# Fitting a nanobody to a YdhG-like domain

How does a binder hold a surface that mixes greasy side chains, exposed backbone and positive charge? Burying nonpolar groups releases water, but burying polar groups is costly unless they find partners. This site on a YdhG-like domain-containing protein from Mucilaginibacter poses both problems.

Target sequence: MTIADHLNQQETARIPLMSELHRVILKNDTTVIATVGSMMGKQMILYTDRGSFKYGLAGSKDHITLHVLPIYGNALLHARYVELLPNAKLQKGCINFKNEAQMPLEIAAQLIADCAGIDMIAIRQNYLDKKKK

Starting nanobody: QVQLQESGGGLVQAGGSLRLSCAASGSTFLIWAMGWYRQAPGKEREFVATIYVEGGTDYADSVKGRFTISRDNAKNTVYLQMNSLKPEDTAVYYCAVALLGLLNSPGDADYWGQGTQVTVSS

All structures and effects on binding described here come from computation, not measurement. Numbering is sequential along each chain, without an antibody scheme. Each step mutates the nanobody and is compared with the reference, the best design so far.

## 1. W32K+G56V

What do a lysine in CDR1 and a valine in CDR2 do? With W32K+G56V, the modelled interaction gets much weaker. Binder W32 lay against target L69 and Y72, while G56 grazed target M40. The variant cannot be placed reliably. Trading a ring for a charge probably suits this nonpolar patch poorly, but the valine may contribute too.

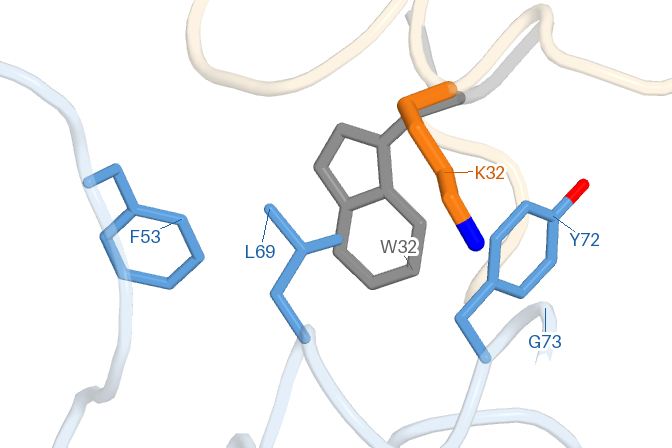
W32K overlaid on the earlier pose near target F53, L69, Y72 and G73, with old side chains gray, new ones orange and target residues blue. Throughout, dashed lines are the polar contacts of just the one model drawn; the text follows the consensus of the predictions, so the two can differ.

## 2. V53I

Does one extra carbon in CDR2 matter? V53I is predicted to be neutral. Isoleucine rests on target Y72 as valine did, suggesting that either branched side chain serves. Elsewhere, some hydrogen bonds form and another breaks. The reference keeps valine.

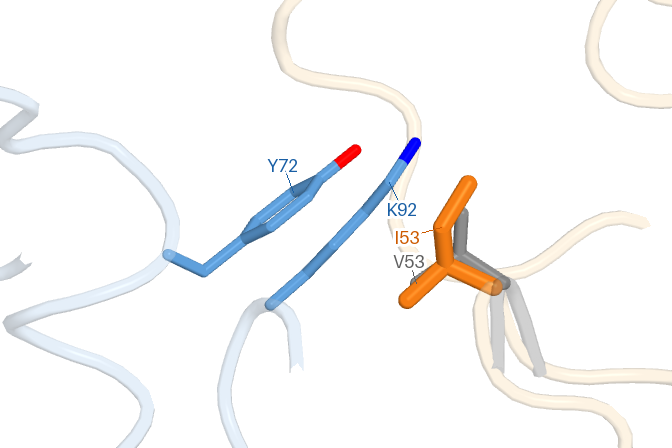
V53I with target Y72 and K92.

## 3. L30F+W32Y

What happens when CDR1 changes its aromatic residues? L30F+W32Y outperforms the reference in silico and replaces it. Binder F30 settles against target Y72, which leucine only brushed. Y32 retains tryptophan's contacts with target L69 and Y72 and adds M39 and F53. The binder's I31 backbone also gains a hydrogen bond to Y72. The rings plausibly cover the nonpolar surface more fully, though neither mutation can be credited alone.

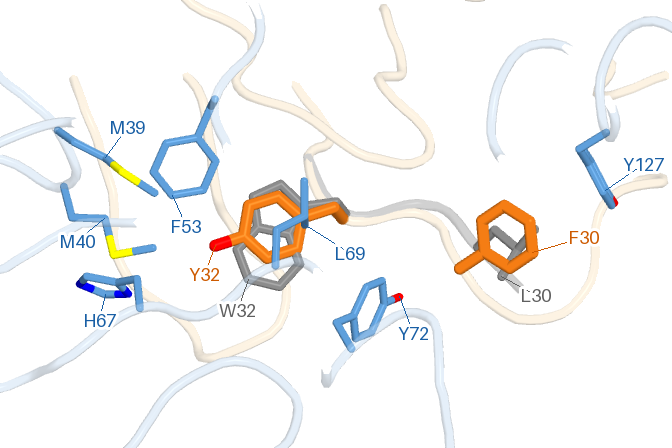
L30F+W32Y among target M39, M40, F53, H67, L69, Y72 and Y127.

## 4. D58W+L99M

How do tryptophan in CDR2 and methionine in CDR3 fare? Under D58W+L99M, the modelled interface deteriorates sharply. Binder D58 hydrogen-bonded to the backbone of target M40 and G41, whereas tryptophan merely lies against them. Binder E54 and T57 also lose bonds, to target K92 and G41. Meanwhile, M99 only skims target Y127, where leucine sat firmly. The lost polar network is a likely cost, but looser packing may share the blame.

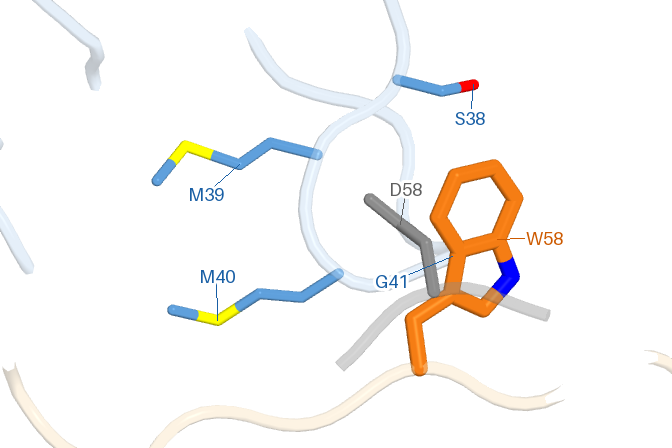
D58W beside target S38, M39, M40 and G41.

## 5. L102E

What does an acid do at this CDR3 position? L102E is predicted to be strongly deleterious. Binder L102 nestled against target M39 and F53, and with glutamate the model finds no dependable arrangement. A carboxylate would probably shed water here without finding a compensating partner.

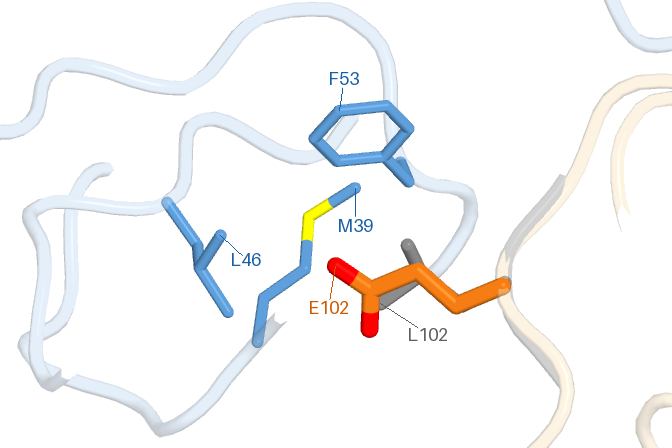
L102E overlaid on the earlier pose near target M39, L46 and F53.

## 6. V53L+G56N

How does CDR2 respond to leucine and asparagine? V53L+G56N underperforms badly in silico. Binder V53 contacted target Y72 and G56 lay at the edge of M40, but the variant's placement is uncertain. Since isoleucine was tolerated at 53, size alone seems an unlikely cause. Leucine's branching may fit poorly, or the loop may need glycine's flexibility, although G56 has not been changed alone.

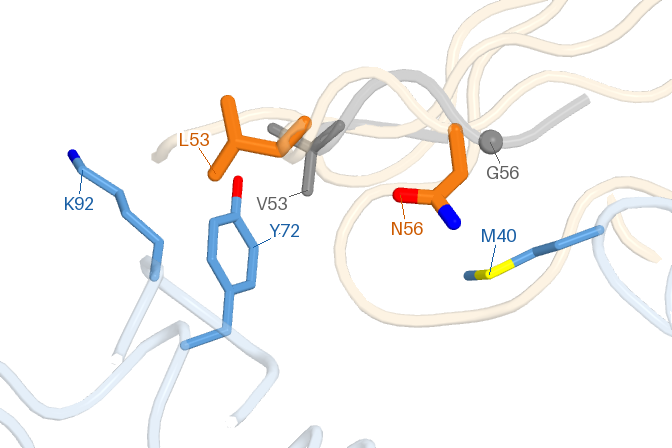
V53L+G56N with target M40, Y72 and K92.

## 7. G101V

What follows from giving a CDR3 glycine a side chain? With G101V, the modelled interaction gets far weaker. Binder G101 made only glancing contact with target L69, yet valine leaves no trustworthy complex. Branching so near the backbone may distort the loop between binder L100 and L102, both of which lie on the target.

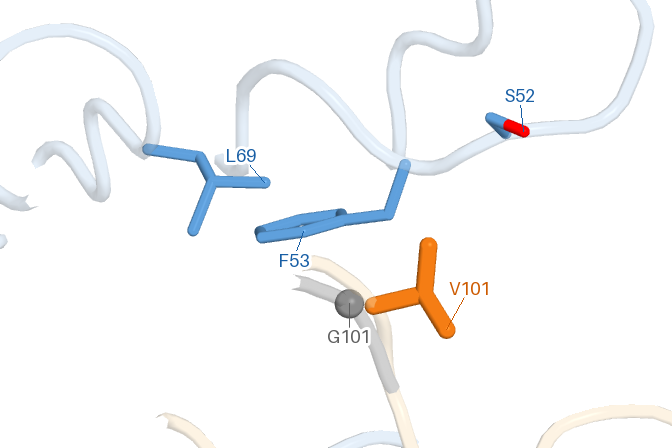
G101V overlaid on the earlier pose near target S52, F53 and L69.

## 8. Y32S+L100S

What is the effect of serine in both CDR1 and CDR3? Y32S+L100S makes the modelled interface deteriorate severely. Binder Y32 spanned target M39, F53, L69 and Y72, while L100 reached Y72, M120 and R124. No convincing fit remains. Small, polar serines presumably leave this surface uncovered, though their separate costs are unknown.

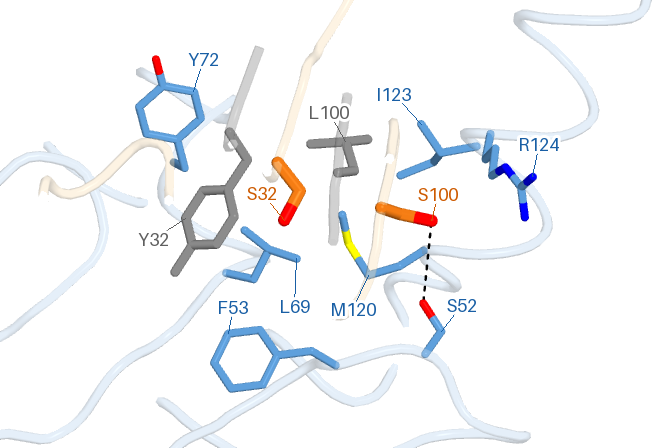
Y32S+L100S with target S52, F53, L69, Y72, M120, I123 and R124.

## 9. F30G+Y32L

How do glycine and leucine compare with the CDR1 rings? F30G+Y32L is predicted to be highly deleterious. Both binder rings leaned on target Y72, with Y32 extending to M39, F53 and L69, and without them the model cannot settle on a complex. Leucine is nonpolar but lacks a broad, flat face, and glycine offers no side chain. Either loss could matter.

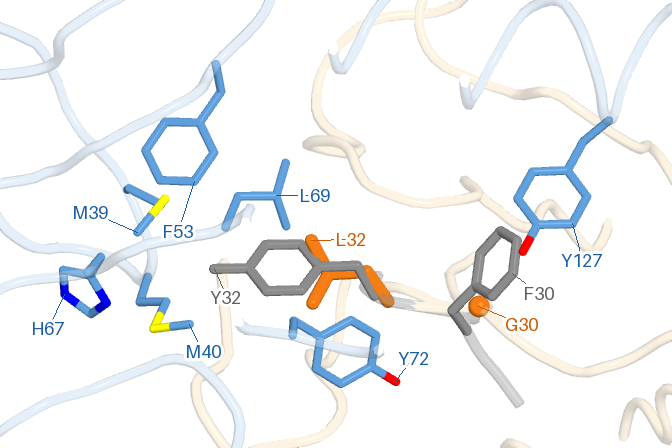
F30G+Y32L among target M39, M40, F53, H67, L69, Y72 and Y127.

## 10. I31F+G101H

What about new rings in CDR1 and CDR3? I31F+G101H underperforms the reference in silico. Binder H101 gains a hydrogen bond to target S52, but F31 loses the backbone bond that I31 made to target Y72. That trade may be unfavorable. The decline is milder than with G101V, so the shape of a side chain at 101 may matter more than its size.

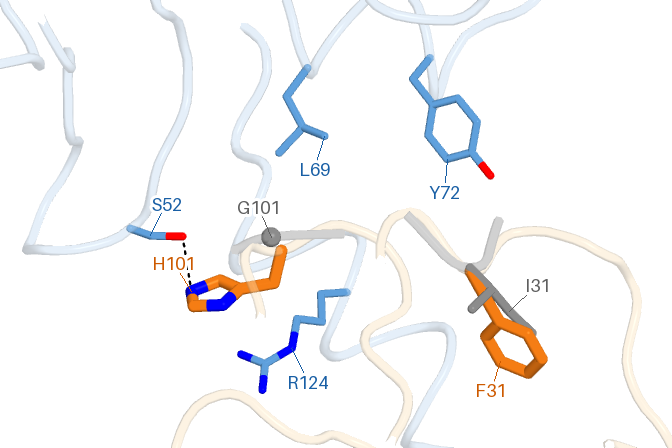
I31F+G101H with target S52, L69, Y72 and R124.

## 11. D110W

How does a large aromatic compare with a CDR3 acid? With D110W, the modelled interaction gets markedly weaker. Binder D110 formed a salt bridge with target R124, and the tryptophan variant has no reliable binding geometry. Losing the charge pair is the likeliest explanation, perhaps compounded by bulk.

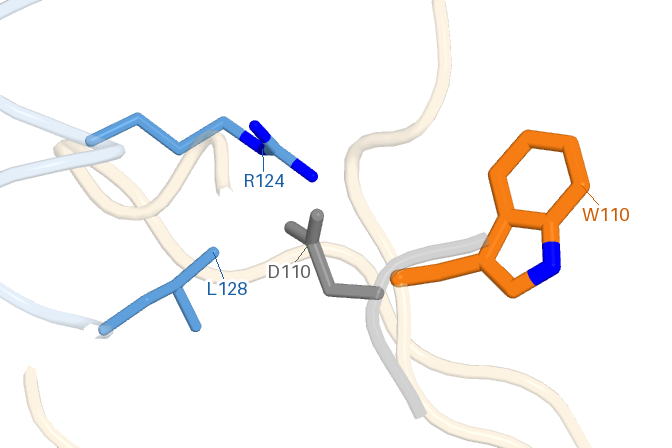
D110W overlaid on the earlier pose near target R124 and L128.

## 12. S105K

What does a positive charge do here in CDR3? S105K is predicted to be beneficial and is carried into the reference. Neither serine nor lysine touches the target consistently, so the contacts do not explain the gain.

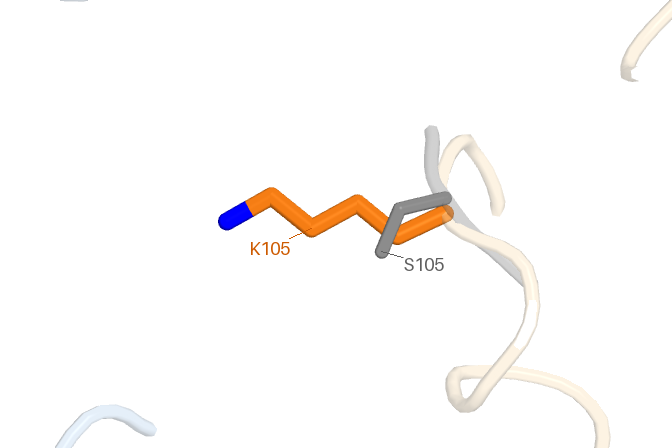
S105K, with no target residue close enough to be drawn.

## 13. Y52S+L102R

What comes of serine in CDR2 with arginine in CDR3? The modelled interface deteriorates greatly with Y52S+L102R. Binder Y52 covered target M39 and M40, and L102 met M39 and F53. The variant's position is unresolved. Both mutations strip nonpolar cover from M39, so either could be responsible.

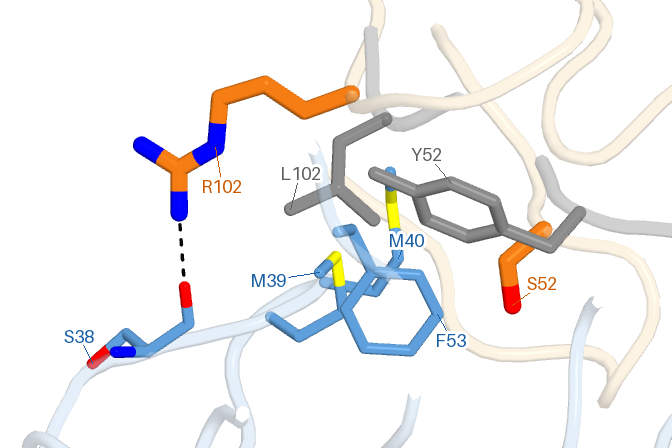
Y52S+L102R with target S38, M39, M40 and F53.

## 14. L102R

What does the arginine do alone? L102R also underperforms by a wide margin in silico. With binder Y52 intact, there is still no credible placement. Arginine thus suffices for the previous decline, leaving the effect of Y52S unknown. Since both charges fare poorly at 102, target M39 and F53 appear to need a nonpolar partner.

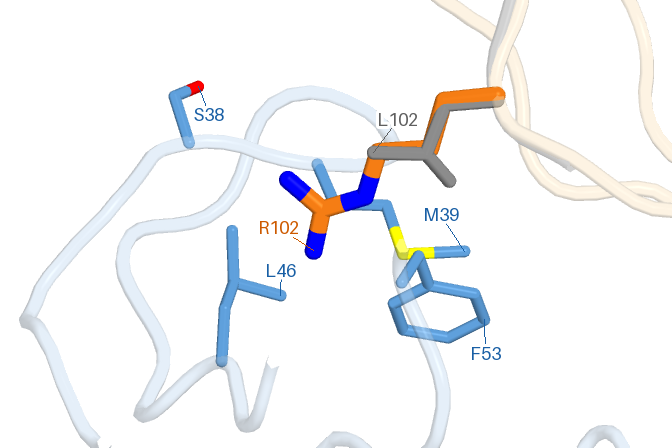
L102R overlaid on the earlier pose near target S38, M39, L46 and F53.

## 15. Y111E

What happens when an acid replaces the tyrosine ending CDR3? With Y111E, the modelled interface improves, and this becomes the reference. Binder Y111 rested on target L128. Glutamate instead lies along target Y127 and K131, hydrogen-bonding to the tyrosine and forming a salt bridge with the lysine. The backbones of binder G107 and D108 gain bonds to target R124, as does that of V2 to Y127, while Y52 and L100 lose some packing. Charge pairing along this basic helix plausibly outweighs those losses.

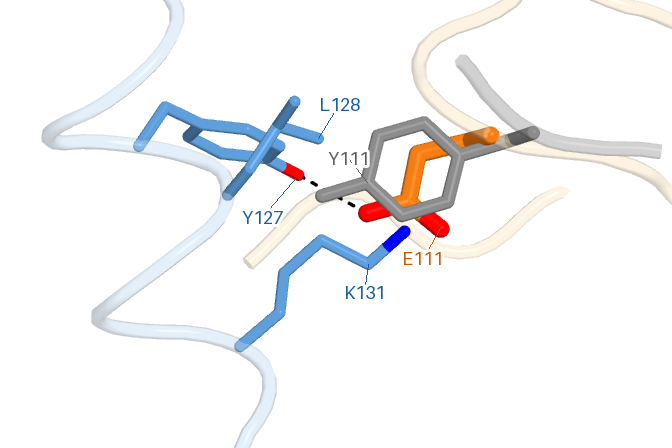
Y111E beside target Y127, L128 and K131.

## What this target wants

The best design carries L30F+W32Y+S105K+Y111E. It far outperforms the start in silico, with a confidently modelled interface.

Final nanobody: QVQLQESGGGLVQAGGSLRLSCAASGSTFFIYAMGWYRQAPGKEREFVATIYVEGGTDYADSVKGRFTISRDNAKNTVYLQMNSLKPEDTAVYYCAVALLGLLNKPGDADEWGQGTQVTVSS

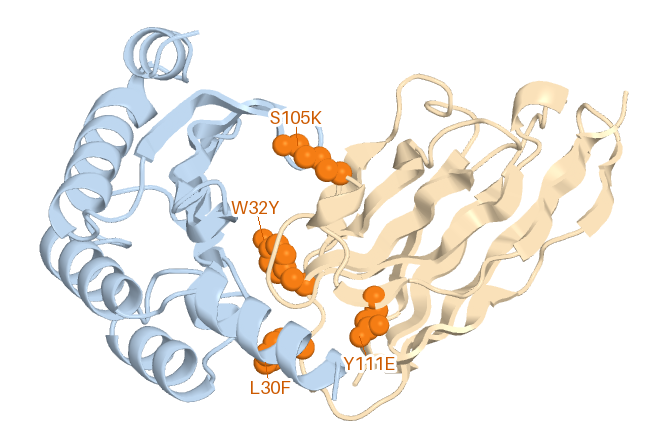
The final complex, with the target pale blue, the binder pale orange and side chains that differ from the start as orange spheres.

The predictions favor a nonpolar center with polar partners around it. Against target M39, F53, L69 and Y72, they favor the binder's F30 and Y32 rings together, leucine at 102, and valine or isoleucine at 53. Binder L100 extends this cover to target M120, and Y52 to M40.

At the edges, they favor acids: binder E54 and D58 bond to the target's backbone around G93 and G41, while D110 and E111 pair with target R124 and K131. Lysine at binder position 105 is preferred for reasons the contacts leave open.

The predictions argue against either charge at binder position 102, valine at 101 and tryptophan at 110. Less directly, because the evidence comes from paired mutations, they discourage shrinking the central side chains or replacing I31, G56 or D58.